# Designing a nanobody against a CULT domain

A tryptophan is the most distinctive residue of this site, one of three that help form an aromatic pocket. The target is a CULT domain-containing protein from Desulfobacterales, and the binder is a nanobody. Nothing here is tested at the bench: structures and binding effects alike are computed.

Target sequence: MLNSFVEDETEDNLSDQEEYIFCRQCHNMITTPAERIEVRGSHRHTFANPHGIVFEIGCFRTVKGCGHAGPVSTDFSWFSGFSWRIAVCIKCLTHLGWLFASPDQGHFHGLILDRLITQ

Starting nanobody: QVQLQESGGGLVQAGGSLRLSCAASGTTSSSVLAGWYRQAPGKERELVAGIMGGGSTKYADSVKSRFTISRDNAKNTVYLQMNSLKPEDTAVYYCAALFQKEYYQEYWGQGTQVTVSS

Predicted complex (target, then binder):
Amino acid sequence: MLNSFVEDETEDNLSDQEEYIFCRQCHNMITTPAERIEVRGSHRHTFANPHGIVFEIGCFRTVKGCGHAGPVSTDFSWFSGFSWRIAVCIKCLTHLGWLFASPDQGHFHGLILDRLITQ
Amino acid sequence: QVQLQESGGGLVQAGGSLRLSCAASGTTSSSVLAGWYRQAPGKERELVAGIMGGGSTKYADSVKSRFTISRDNAKNTVYLQMNSLKPEDTAVYYCAALFQKEYYQEYWGQGTQVTVSS
């Protein structure tokens, strides 16, 4: 009877260790890859602000490692129908992206990917 | 465009004090978040202190009770009062600020050297 070999899925559990996404500056945990979502058909988006600074962002459902700064704005929103607030690392205050919110479509974070580290 | 200029750095004996200033030009809006960061040679940049538009502050543990961040919105200036300075506070200090009216943009100063001799 090899119940222990067939019933032992600890190797699968060990191989299923979750990756985490950290603030590049201070290594505070920000979110996980499991929280990635697509918005407007893509997880990743490349946008420029009005000053011509280019950001590559990833969209995430749940982000627990960010705080938010400043008032809600709709000015130059990259996602039609969403307002935004600036999102920062709660530990080191590095600007990590934006919280996008809509009354009708919920909310998500757009996080600047080169300011994050996945491991 | 928005520019941040640090001042107030210099050489000081251990136990002494310095006051750093970060003046913003090229905008009439106040920052929604401003902060002081420092970087010693061969080390990563670290947060020293931050202040939000509403007045909330945050400090690194290594400077808590010795340093005070404050702001003067009329002068669009952020200050760092540094008391009881130690040699390990020696670094280039950088000001950073976020201005919502500048549309998803973070601004940095050029840095000011603080040297604490023992």
């Amino acid at each position: 009877m090899l119940n222990s070999f067939v019933e032992d899925e600890t190797e699968d559990n060990l191989s299923d260790q979750e990756e985490y996404i950290f603030c590049r500056q201070c290594h505070n945990m920000i979110t996980t890859p499991a929280e990635r979502i697509e918005v407007r058909g893509s997880h990743r988006h490349t946008f420029a602000n009005p000053h011509g600074i280019v950001f590559e962002i990833g969209c995430f459902r749940t982000v627990k490692g960010c705080g938010h700064a400043g008032p809600v704005s709709t000015d130059f929103s990259w996602f039609s129908g969403f307002s935004w607030r600036i999102a920062v690392c709660i530990k080191c205050l590095t600007h990590l992206g934006w919280l996008f919110a809509s009354p009708d479509q919920g909310h998500f974070h757009g996080l600047i990917l080169d300011r994050l580290i996945t491991q | 465009q928005v520019q941040l200029q640090e001042s107030g750095g210099g050489l000081v004996q251990a136990g002494g004090s310095l006051r750093l200033s970060c003046a913003a030009s090229g905008t009439t809006s106040s920052s929604v978040l401003a902060g002081w960061y420092r970087q010693a040679p061969g080390k990563e940049r670290e947060l020293v202190a931050g202040i939000m538009g509403g007045g909330s502050t945050k400090y690194a543990d290594s400077v808590k009770s010795r340093f005070t961040i404050s702001r003067d919105n009329a002068k669009n200036t952020v200050y760092l009062q540094m008391n009881s300075l130690k040699p390990e506070d020696t670094a280039v200090y950088y000001c950073a600020a976020l201005f919502q009216k500048e549309y998803y943009q973070e601004y940095w100063g050029q840095g000011t050297q603080v040297t604490v001799s023992s």

Numbering runs sequentially along each chain rather than following an antibody scheme. Each mutant is compared with the parent sequence, the best design up to that point. Swapped residues always belong to the binder, and the residues they touch belong to the target.

## The aromatic pocket and the patch around target Leu93

Q: Binder Gly50 grazes target Leu93, while Tyr103 packs on Pro50, Asp75 and Phe76. With Gly50 to Leu and Tyr103 to Leu, is binding predicted to be tighter?

A: No, predicted binding is far weaker. No reliable pose emerges, so the cause is uncertain, though leucine may not fit where glycine sat.

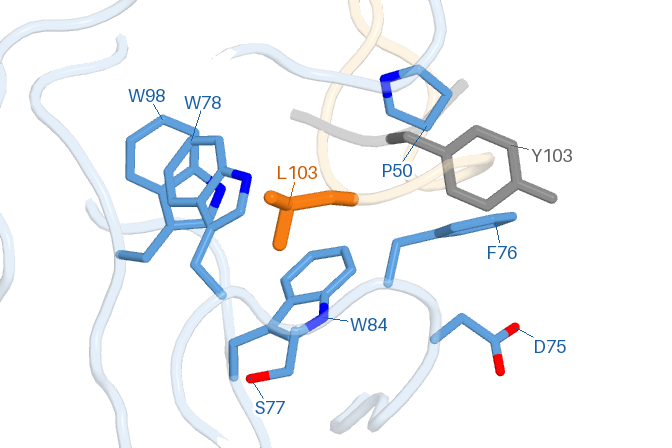
Binder Tyr103 to Leu near target Pro50, Asp75 and Phe76, with the old side chain gray, the new one orange and target residues blue. These views use one predicted model apiece and draw its polar contacts as dashes; the discussion ignores those that don't recur across predictions.

Q: Binder Leu33 rests on target Val88 and Leu93, and Leu98 on Ile86 and His95. Do Leu33 to Glu and Leu98 to Arg help or hurt?

A: They hurt predicted binding badly, and the complex cannot be modelled with confidence. Both put charge against a largely greasy surface, where shedding water is probably costly.

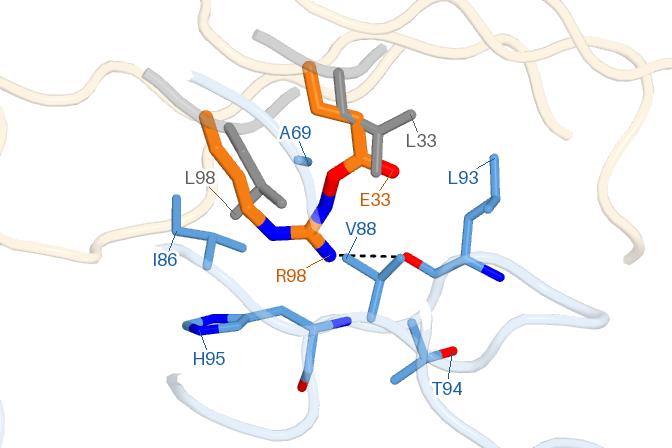
Leu33 to Glu and Leu98 to Arg near target Ile86, Val88, Leu93 and His95.

Q: Binder Tyr104 lies against target Trp78, Trp84 and Trp98, and Gln105 hydrogen-bonds to Asn49. What verdict would you give Tyr104 to Glu with Gln105 to Met?

A: Neutral; predicted binding is about flat, and the parent sequence stays. Glu104 touches Ile86, Met105 touches Ile53, and binder Glu106 loses its salt bridge to target Arg115. Binder Tyr103 picks up Trp78 and Trp84, perhaps compensating for the missing ring.

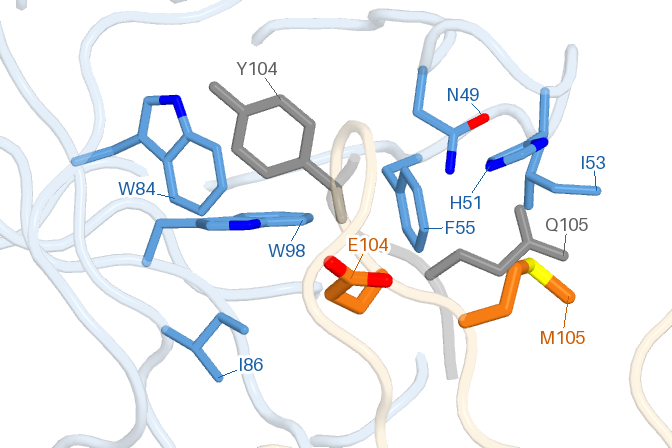
Tyr104 to Glu and Gln105 to Met near target Asn49, Ile53, Trp84 and Ile86.

Q: Binder Gly50 only brushes target Leu93, as Tyr107 does His51. Would Gly50 to Trp with Tyr107 to Leu change binding?

A: Yes, it is predicted to be much weaker, with no dependable pose. This second failure involving a larger residue at 50 suggests crowding, although neither swap is tested alone.

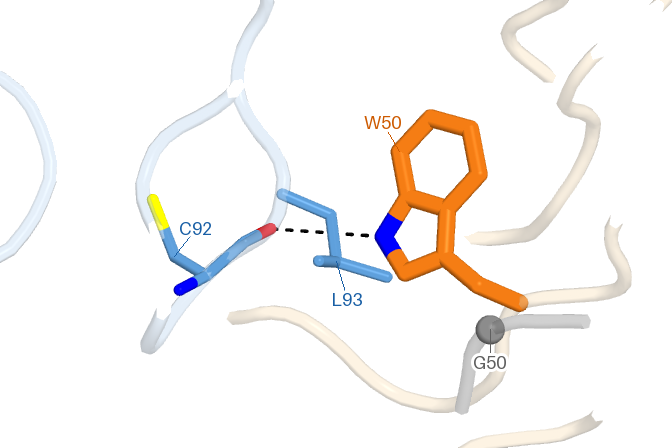
Gly50 to Trp beside target Cys92 and Leu93.

## The tip of CDR3

Q: Binder Glu102 hydrogen-bonds to target His51, and Tyr104 sits among the tryptophans. Is Glu102 to Tyr with Tyr104 to Ser affinity-enhancing, affinity-reducing or neutral?

A: Strongly affinity-enhancing in the prediction, and this mutant becomes the parent sequence. Tyr102 packs on Pro50, His51 and Phe76, and its backbone bonds to Asn49. Ser104 hydrogen-bonds to His95, while binder Tyr103 now occupies the tryptophan pocket. The loop seems to have shifted by one residue, giving both tyrosines a surface suited to a ring.

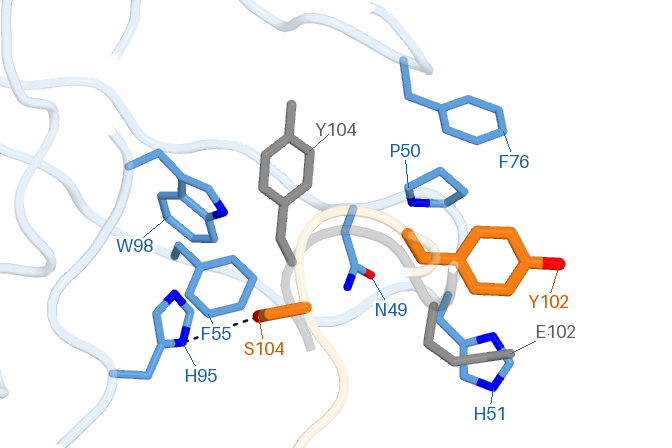
Glu102 to Tyr and Tyr104 to Ser near target Asn49, Pro50, His51, Phe76 and His95.

Q: Binder Leu33 touches target Leu93, and Tyr103 fills the pocket, bonding to the backbone of Phe76 and Trp78. What follows from Leu33 to Arg with Tyr103 to Asp?

A: Predicted binding becomes far weaker. Arg33 still reaches Leu93, but Asp103 gives up the aromatic packing and both of those bonds, and the salt bridge to target Arg115 goes. Burying a carboxylate among aromatic rings is probably expensive.

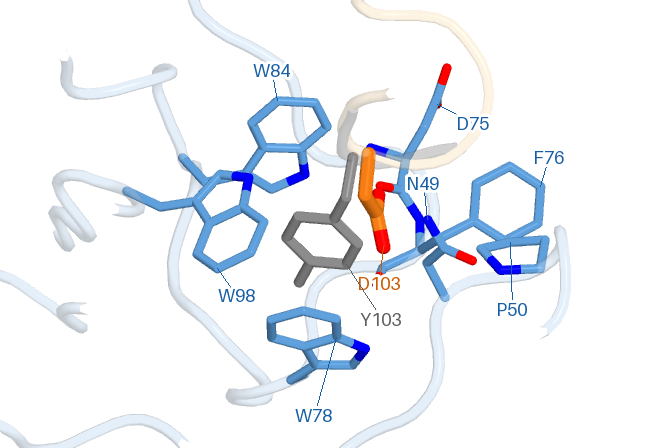
Tyr103 to Asp near target Asn49, Phe76, Trp78, Trp84 and Trp98.

Q: Binder Leu98 covers target Ile86 and His95, and Tyr102 covers Pro50, His51 and Phe76. With Leu98 to Pro and Tyr102 to Phe, should binding be tighter?

A: No, it is modelled as much weaker, without a credible pose. Phenylalanine drops only a hydroxyl, so the likelier culprit is proline, which restricts the backbone and may distort CDR3.

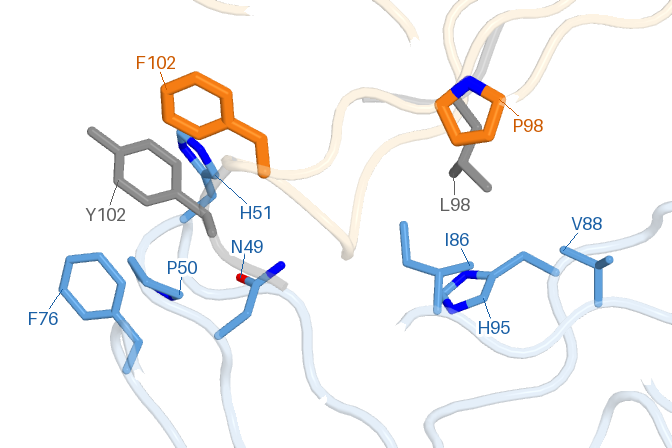
Leu98 to Pro and Tyr102 to Phe near target Pro50, His51, Phe76, Ile86 and His95.

## CDR1 and the length of CDR3

Q: Binder Gln100 packs on target Pro71, Trp84 and Ile86 and bonds to the Pro71 backbone; Gln105 skims His51. Do Gln100 to Trp and Gln105 to Tyr help or hurt?

A: They hurt, by the prediction. Trp100 reaches Ser73 but loses Ile86 and the hydrogen bond, while Tyr105 leans on His51. The rings may be too bulky for these spots.

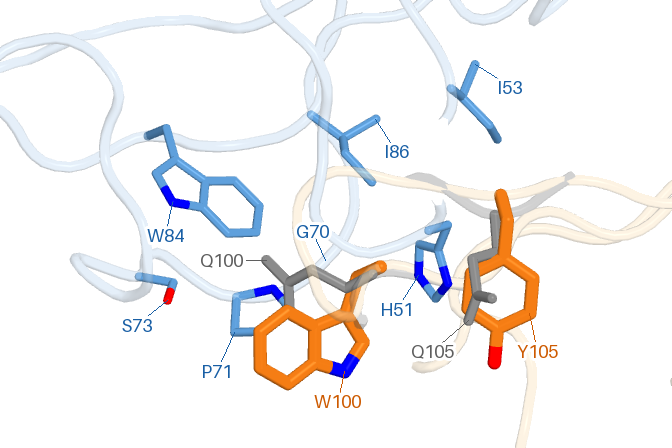
Gln100 to Trp and Gln105 to Tyr near target His51, Pro71, Ser73 and Trp84.

Q: Binder Leu33 meets target Leu93, and Tyr103 meets all three tryptophans. What is your verdict on Leu33 to Thr with Tyr103 to His?

A: Unfavourable; predicted binding goes down. His103 keeps the tryptophan contacts and the bond to Phe76, though not the bond to Trp78. Thr33 no longer packs on Leu93, nor does binder Lys58, so the cost may lie in uncovering that leucine.

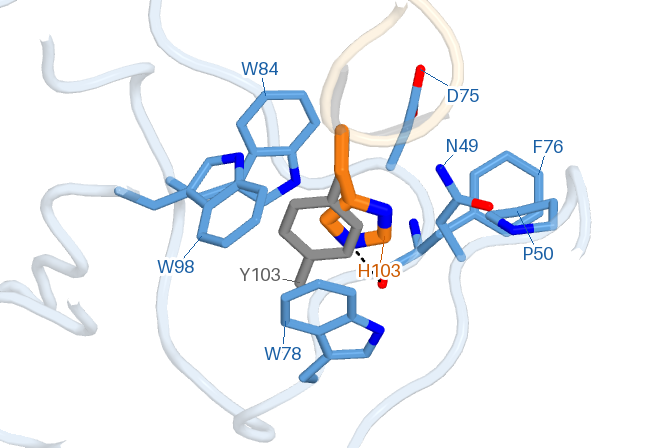
Tyr103 to His near target Asn49, Phe76, Trp78, Trp84 and Trp98.

Q: Binder Val32 sits against target Gly70, and Leu98 against Ile86 and His95. Would Val32 to Ala with Leu98 to Pro make any difference?

A: Yes, expected binding is far weaker, and no trustworthy pose appears. Pro98 has now failed with two different partners, strengthening the suspicion against it.

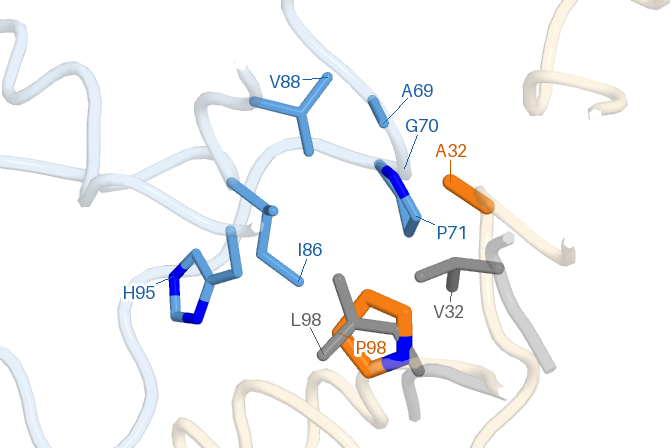
Val32 to Ala and Leu98 to Pro near target Gly70, Ile86 and His95.

Q: Binder Tyr102 lies over target Pro50, His51 and Phe76, and Ser104 bonds to His95. How would you classify Tyr102 to Lys with Ser104 to Lys?

A: Sharply affinity-reducing, as modelled. Both lysines make only glancing contacts. Flexible, charged chains seem poor replacements for a flat ring and a compact hydrogen-bonding group.

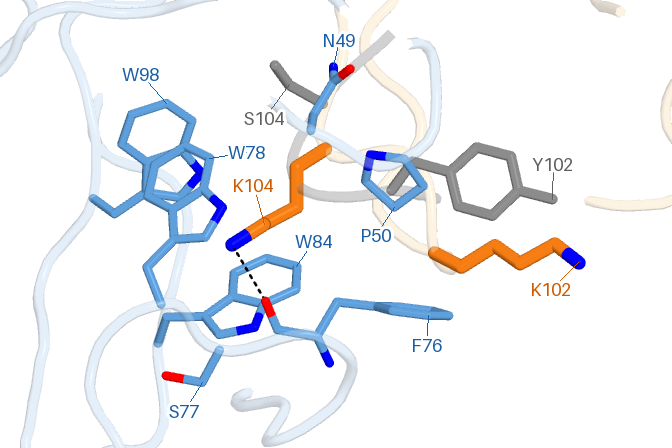
Tyr102 to Lys and Ser104 to Lys near target Asn49, Pro50, Phe76, Trp84 and Trp98.

## CDR2 and the rim of the pocket

Q: Binder Met52 packs on target Ala69, and Phe99 just reaches Ile86. What consequence do Met52 to Arg and Phe99 to Leu have?

A: Essentially none for predicted binding, so neither is kept. Arg52 trades the packing for a hydrogen bond to the His68 backbone, perhaps an even exchange, and Leu99 remains peripheral.

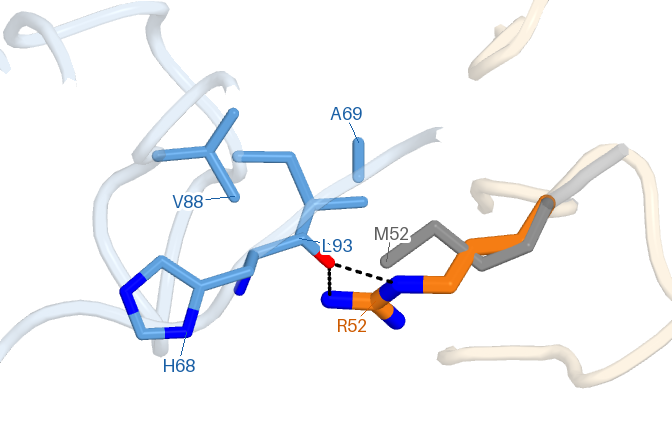
Met52 to Arg near target His68 and Ala69.

Q: Binder Gly50 sits just off target Leu93, and Tyr102 spans Pro50, His51 and Phe76. With Gly50 to His and Tyr102 to Thr, is tighter binding expected?

A: No, predicted binding is far weaker. His50 gains contacts with Cys92, Leu93 and Thr94, but the pose shifts, and binder Tyr37 and Arg45 lose their bonds to target Cys92 and Gln25. Thr102 holds only His51. A side chain at 50 plausibly pries the framework away.

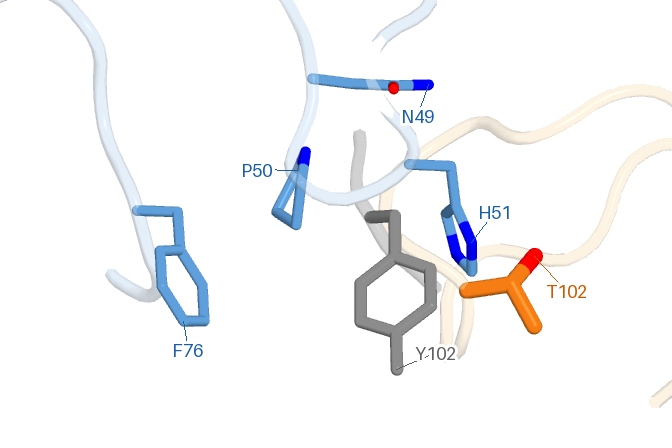
Tyr102 to Thr near target Asn49, Pro50, His51 and Phe76.

Q: Binder Tyr103 occupies the pocket, and Ser104 bonds to target His95. Do Tyr103 to Trp and Ser104 to Leu help or hurt?

A: They hurt predicted binding greatly. Trp103 lies outside on Asn49, Pro50, His51 and Phe76, while Leu104 takes up Trp84, Ile86 and Trp98. Binder Tyr102 loses its hold on Asn49 and Pro50, apparently displaced by the larger ring.

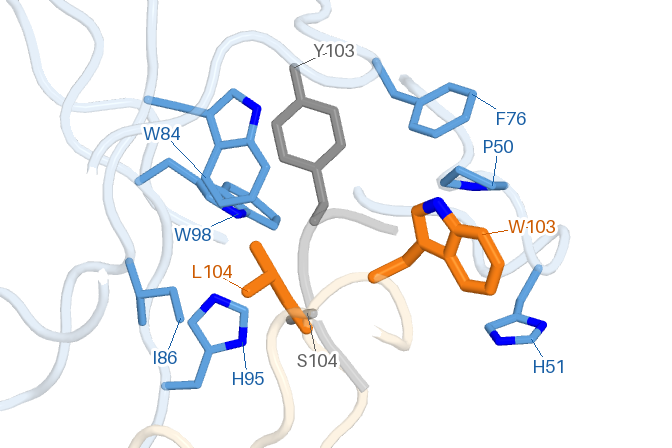
Tyr103 to Trp and Ser104 to Leu near target Pro50, His51, Phe76, Trp84 and Trp98.

Q: Binder Lys58 bonds to the backbone of target Ile90 and packs on Lys91 and Leu93; Gln105 grazes His51. What verdict fits Lys58 to Thr with Gln105 to Asn?

A: Unfavourable; computed binding falls. Thr58 hardly reaches Ile90, Asn105 adds nothing, and the salt bridge to target Arg115 disappears. Threonine is probably too short to do the lysine's job.

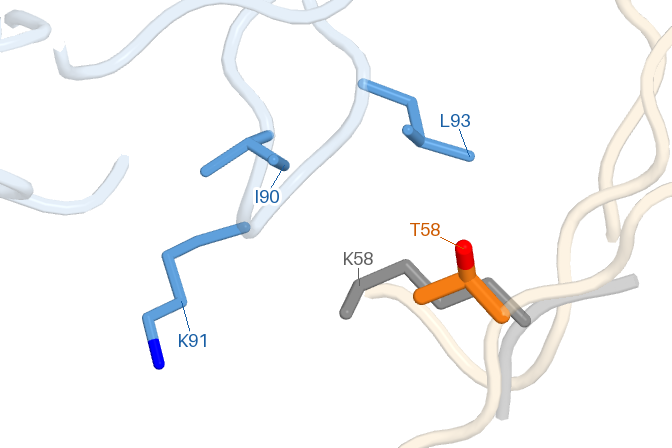
Lys58 to Thr near target Ile90, Lys91 and Leu93.

Q: Binder Val32 touches target Gly70, and Tyr103 sits among the tryptophans. Would Val32 to Asn with Tyr103 to Trp alter binding?

A: Yes, it is predicted to be much weaker. Asn32 keeps its contact, but Trp103 again lies outside the pocket, and binder Tyr102 again loses Asn49 and Pro50. The repeat, this time with Ser104 intact, suggests that tryptophan does not fit.

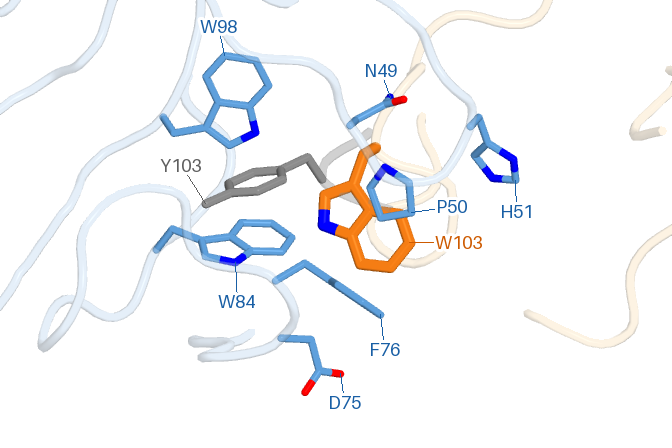
Tyr103 to Trp near target Asn49, Pro50, His51 and Phe76.

Q: Binder Met52 rests on target Ala69, and Gln105 makes slight contact with His51. How would you classify Met52 to Phe with Gln105 to Leu?

A: Affinity-enhancing in the prediction, and both swaps enter the parent sequence. Phe52 bridges Ala69 and Leu93, Leu105 packs on His51, and binder Tyr102 adds packing on Asn49. Extra nonpolar burial is the likely reason, though the credit cannot be divided.

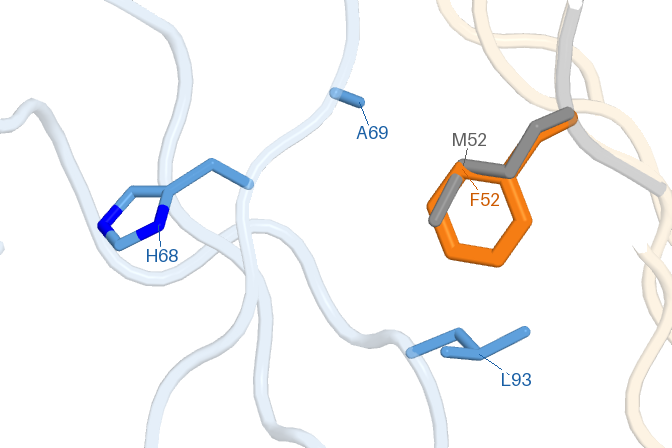
Met52 to Phe near target His68, Ala69 and Leu93.

Q: Binder Gln100 contacts target Gly70, Pro71, Trp84 and Ile86, and Tyr103 fills the pocket. What consequence do Gln100 to Asn and Tyr103 to Asn have?

A: Predicted binding becomes stronger, and both are kept. Asn100 retains Trp84 and Ile86. Asn103 packs on Trp78 and Trp98 and preserves the bonds to the Phe76 backbone and Trp98, while binder Ser104 loses its bond to His95. Contacts shrink, so they do not explain the gain. Unlike aspartate, however, asparagine is uncharged and can donate a side-chain hydrogen bond, which may suit the pocket.

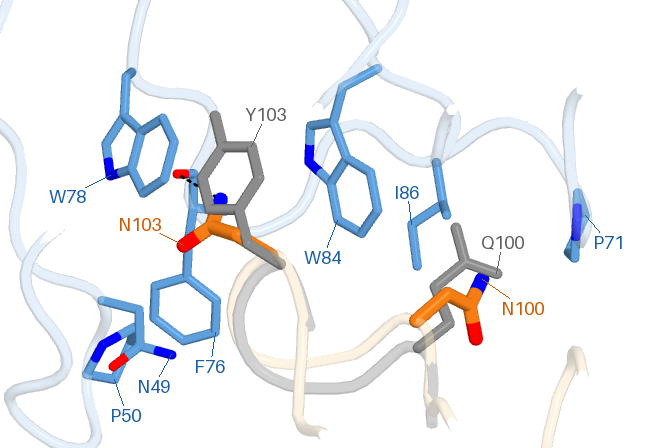
Gln100 to Asn and Tyr103 to Asn near target Pro71, Phe76, Trp78, Trp84 and Ile86.

## What this target wants

That last mutant is the best design, with a confidently modelled interface and far better predicted binding than the start. It carries Phe52, Asn100, Tyr102, Asn103, Ser104 and Leu105.

Final nanobody: QVQLQESGGGLVQAGGSLRLSCAASGTTSSSVLAGWYRQAPGKERELVAGIFGGGSTKYADSVKSRFTISRDNAKNTVYLQMNSLKPEDTAVYYCAALFNKYNSLEYWGQGTQVTVSS

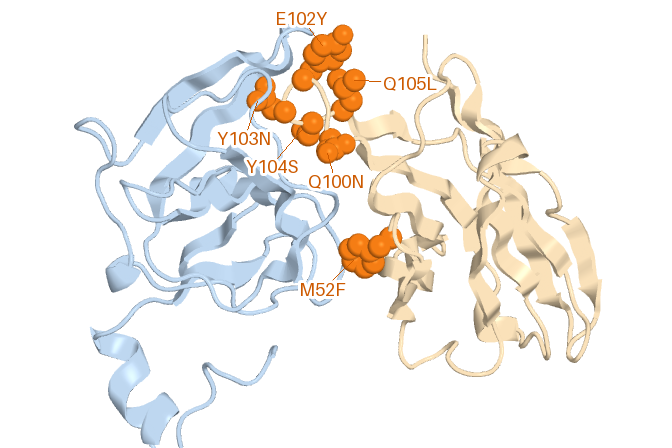
The final complex, with the target pale blue, the binder pale orange and side chains that differ from the start as orange spheres.

Every swap comes in a pair, so advice on single positions is inferred. In CDR3, the predictions favour tyrosine at binder 102, over target Pro50, His51 and Phe76, and an uncharged hydrogen-bond donor at 103, asparagine or tyrosine, reaching the Phe76 backbone. Compact Asn100 and Ser104 flank them, with Leu105 on target His51 and Glu106 paired with target Arg115.

Along target Ala69, Ile86 and Leu93, the predictions favour nonpolar cover from binder Val32, Leu33, Leu47, Phe52 and Leu98. They also favour keeping the hydrogen bonds from binder Tyr37, Arg45 and the long Lys58.

They argue against enlarging binder Gly50, putting charge at 33 or 98, proline at 98, lysines at 102 and 104, and aspartate or tryptophan at 103.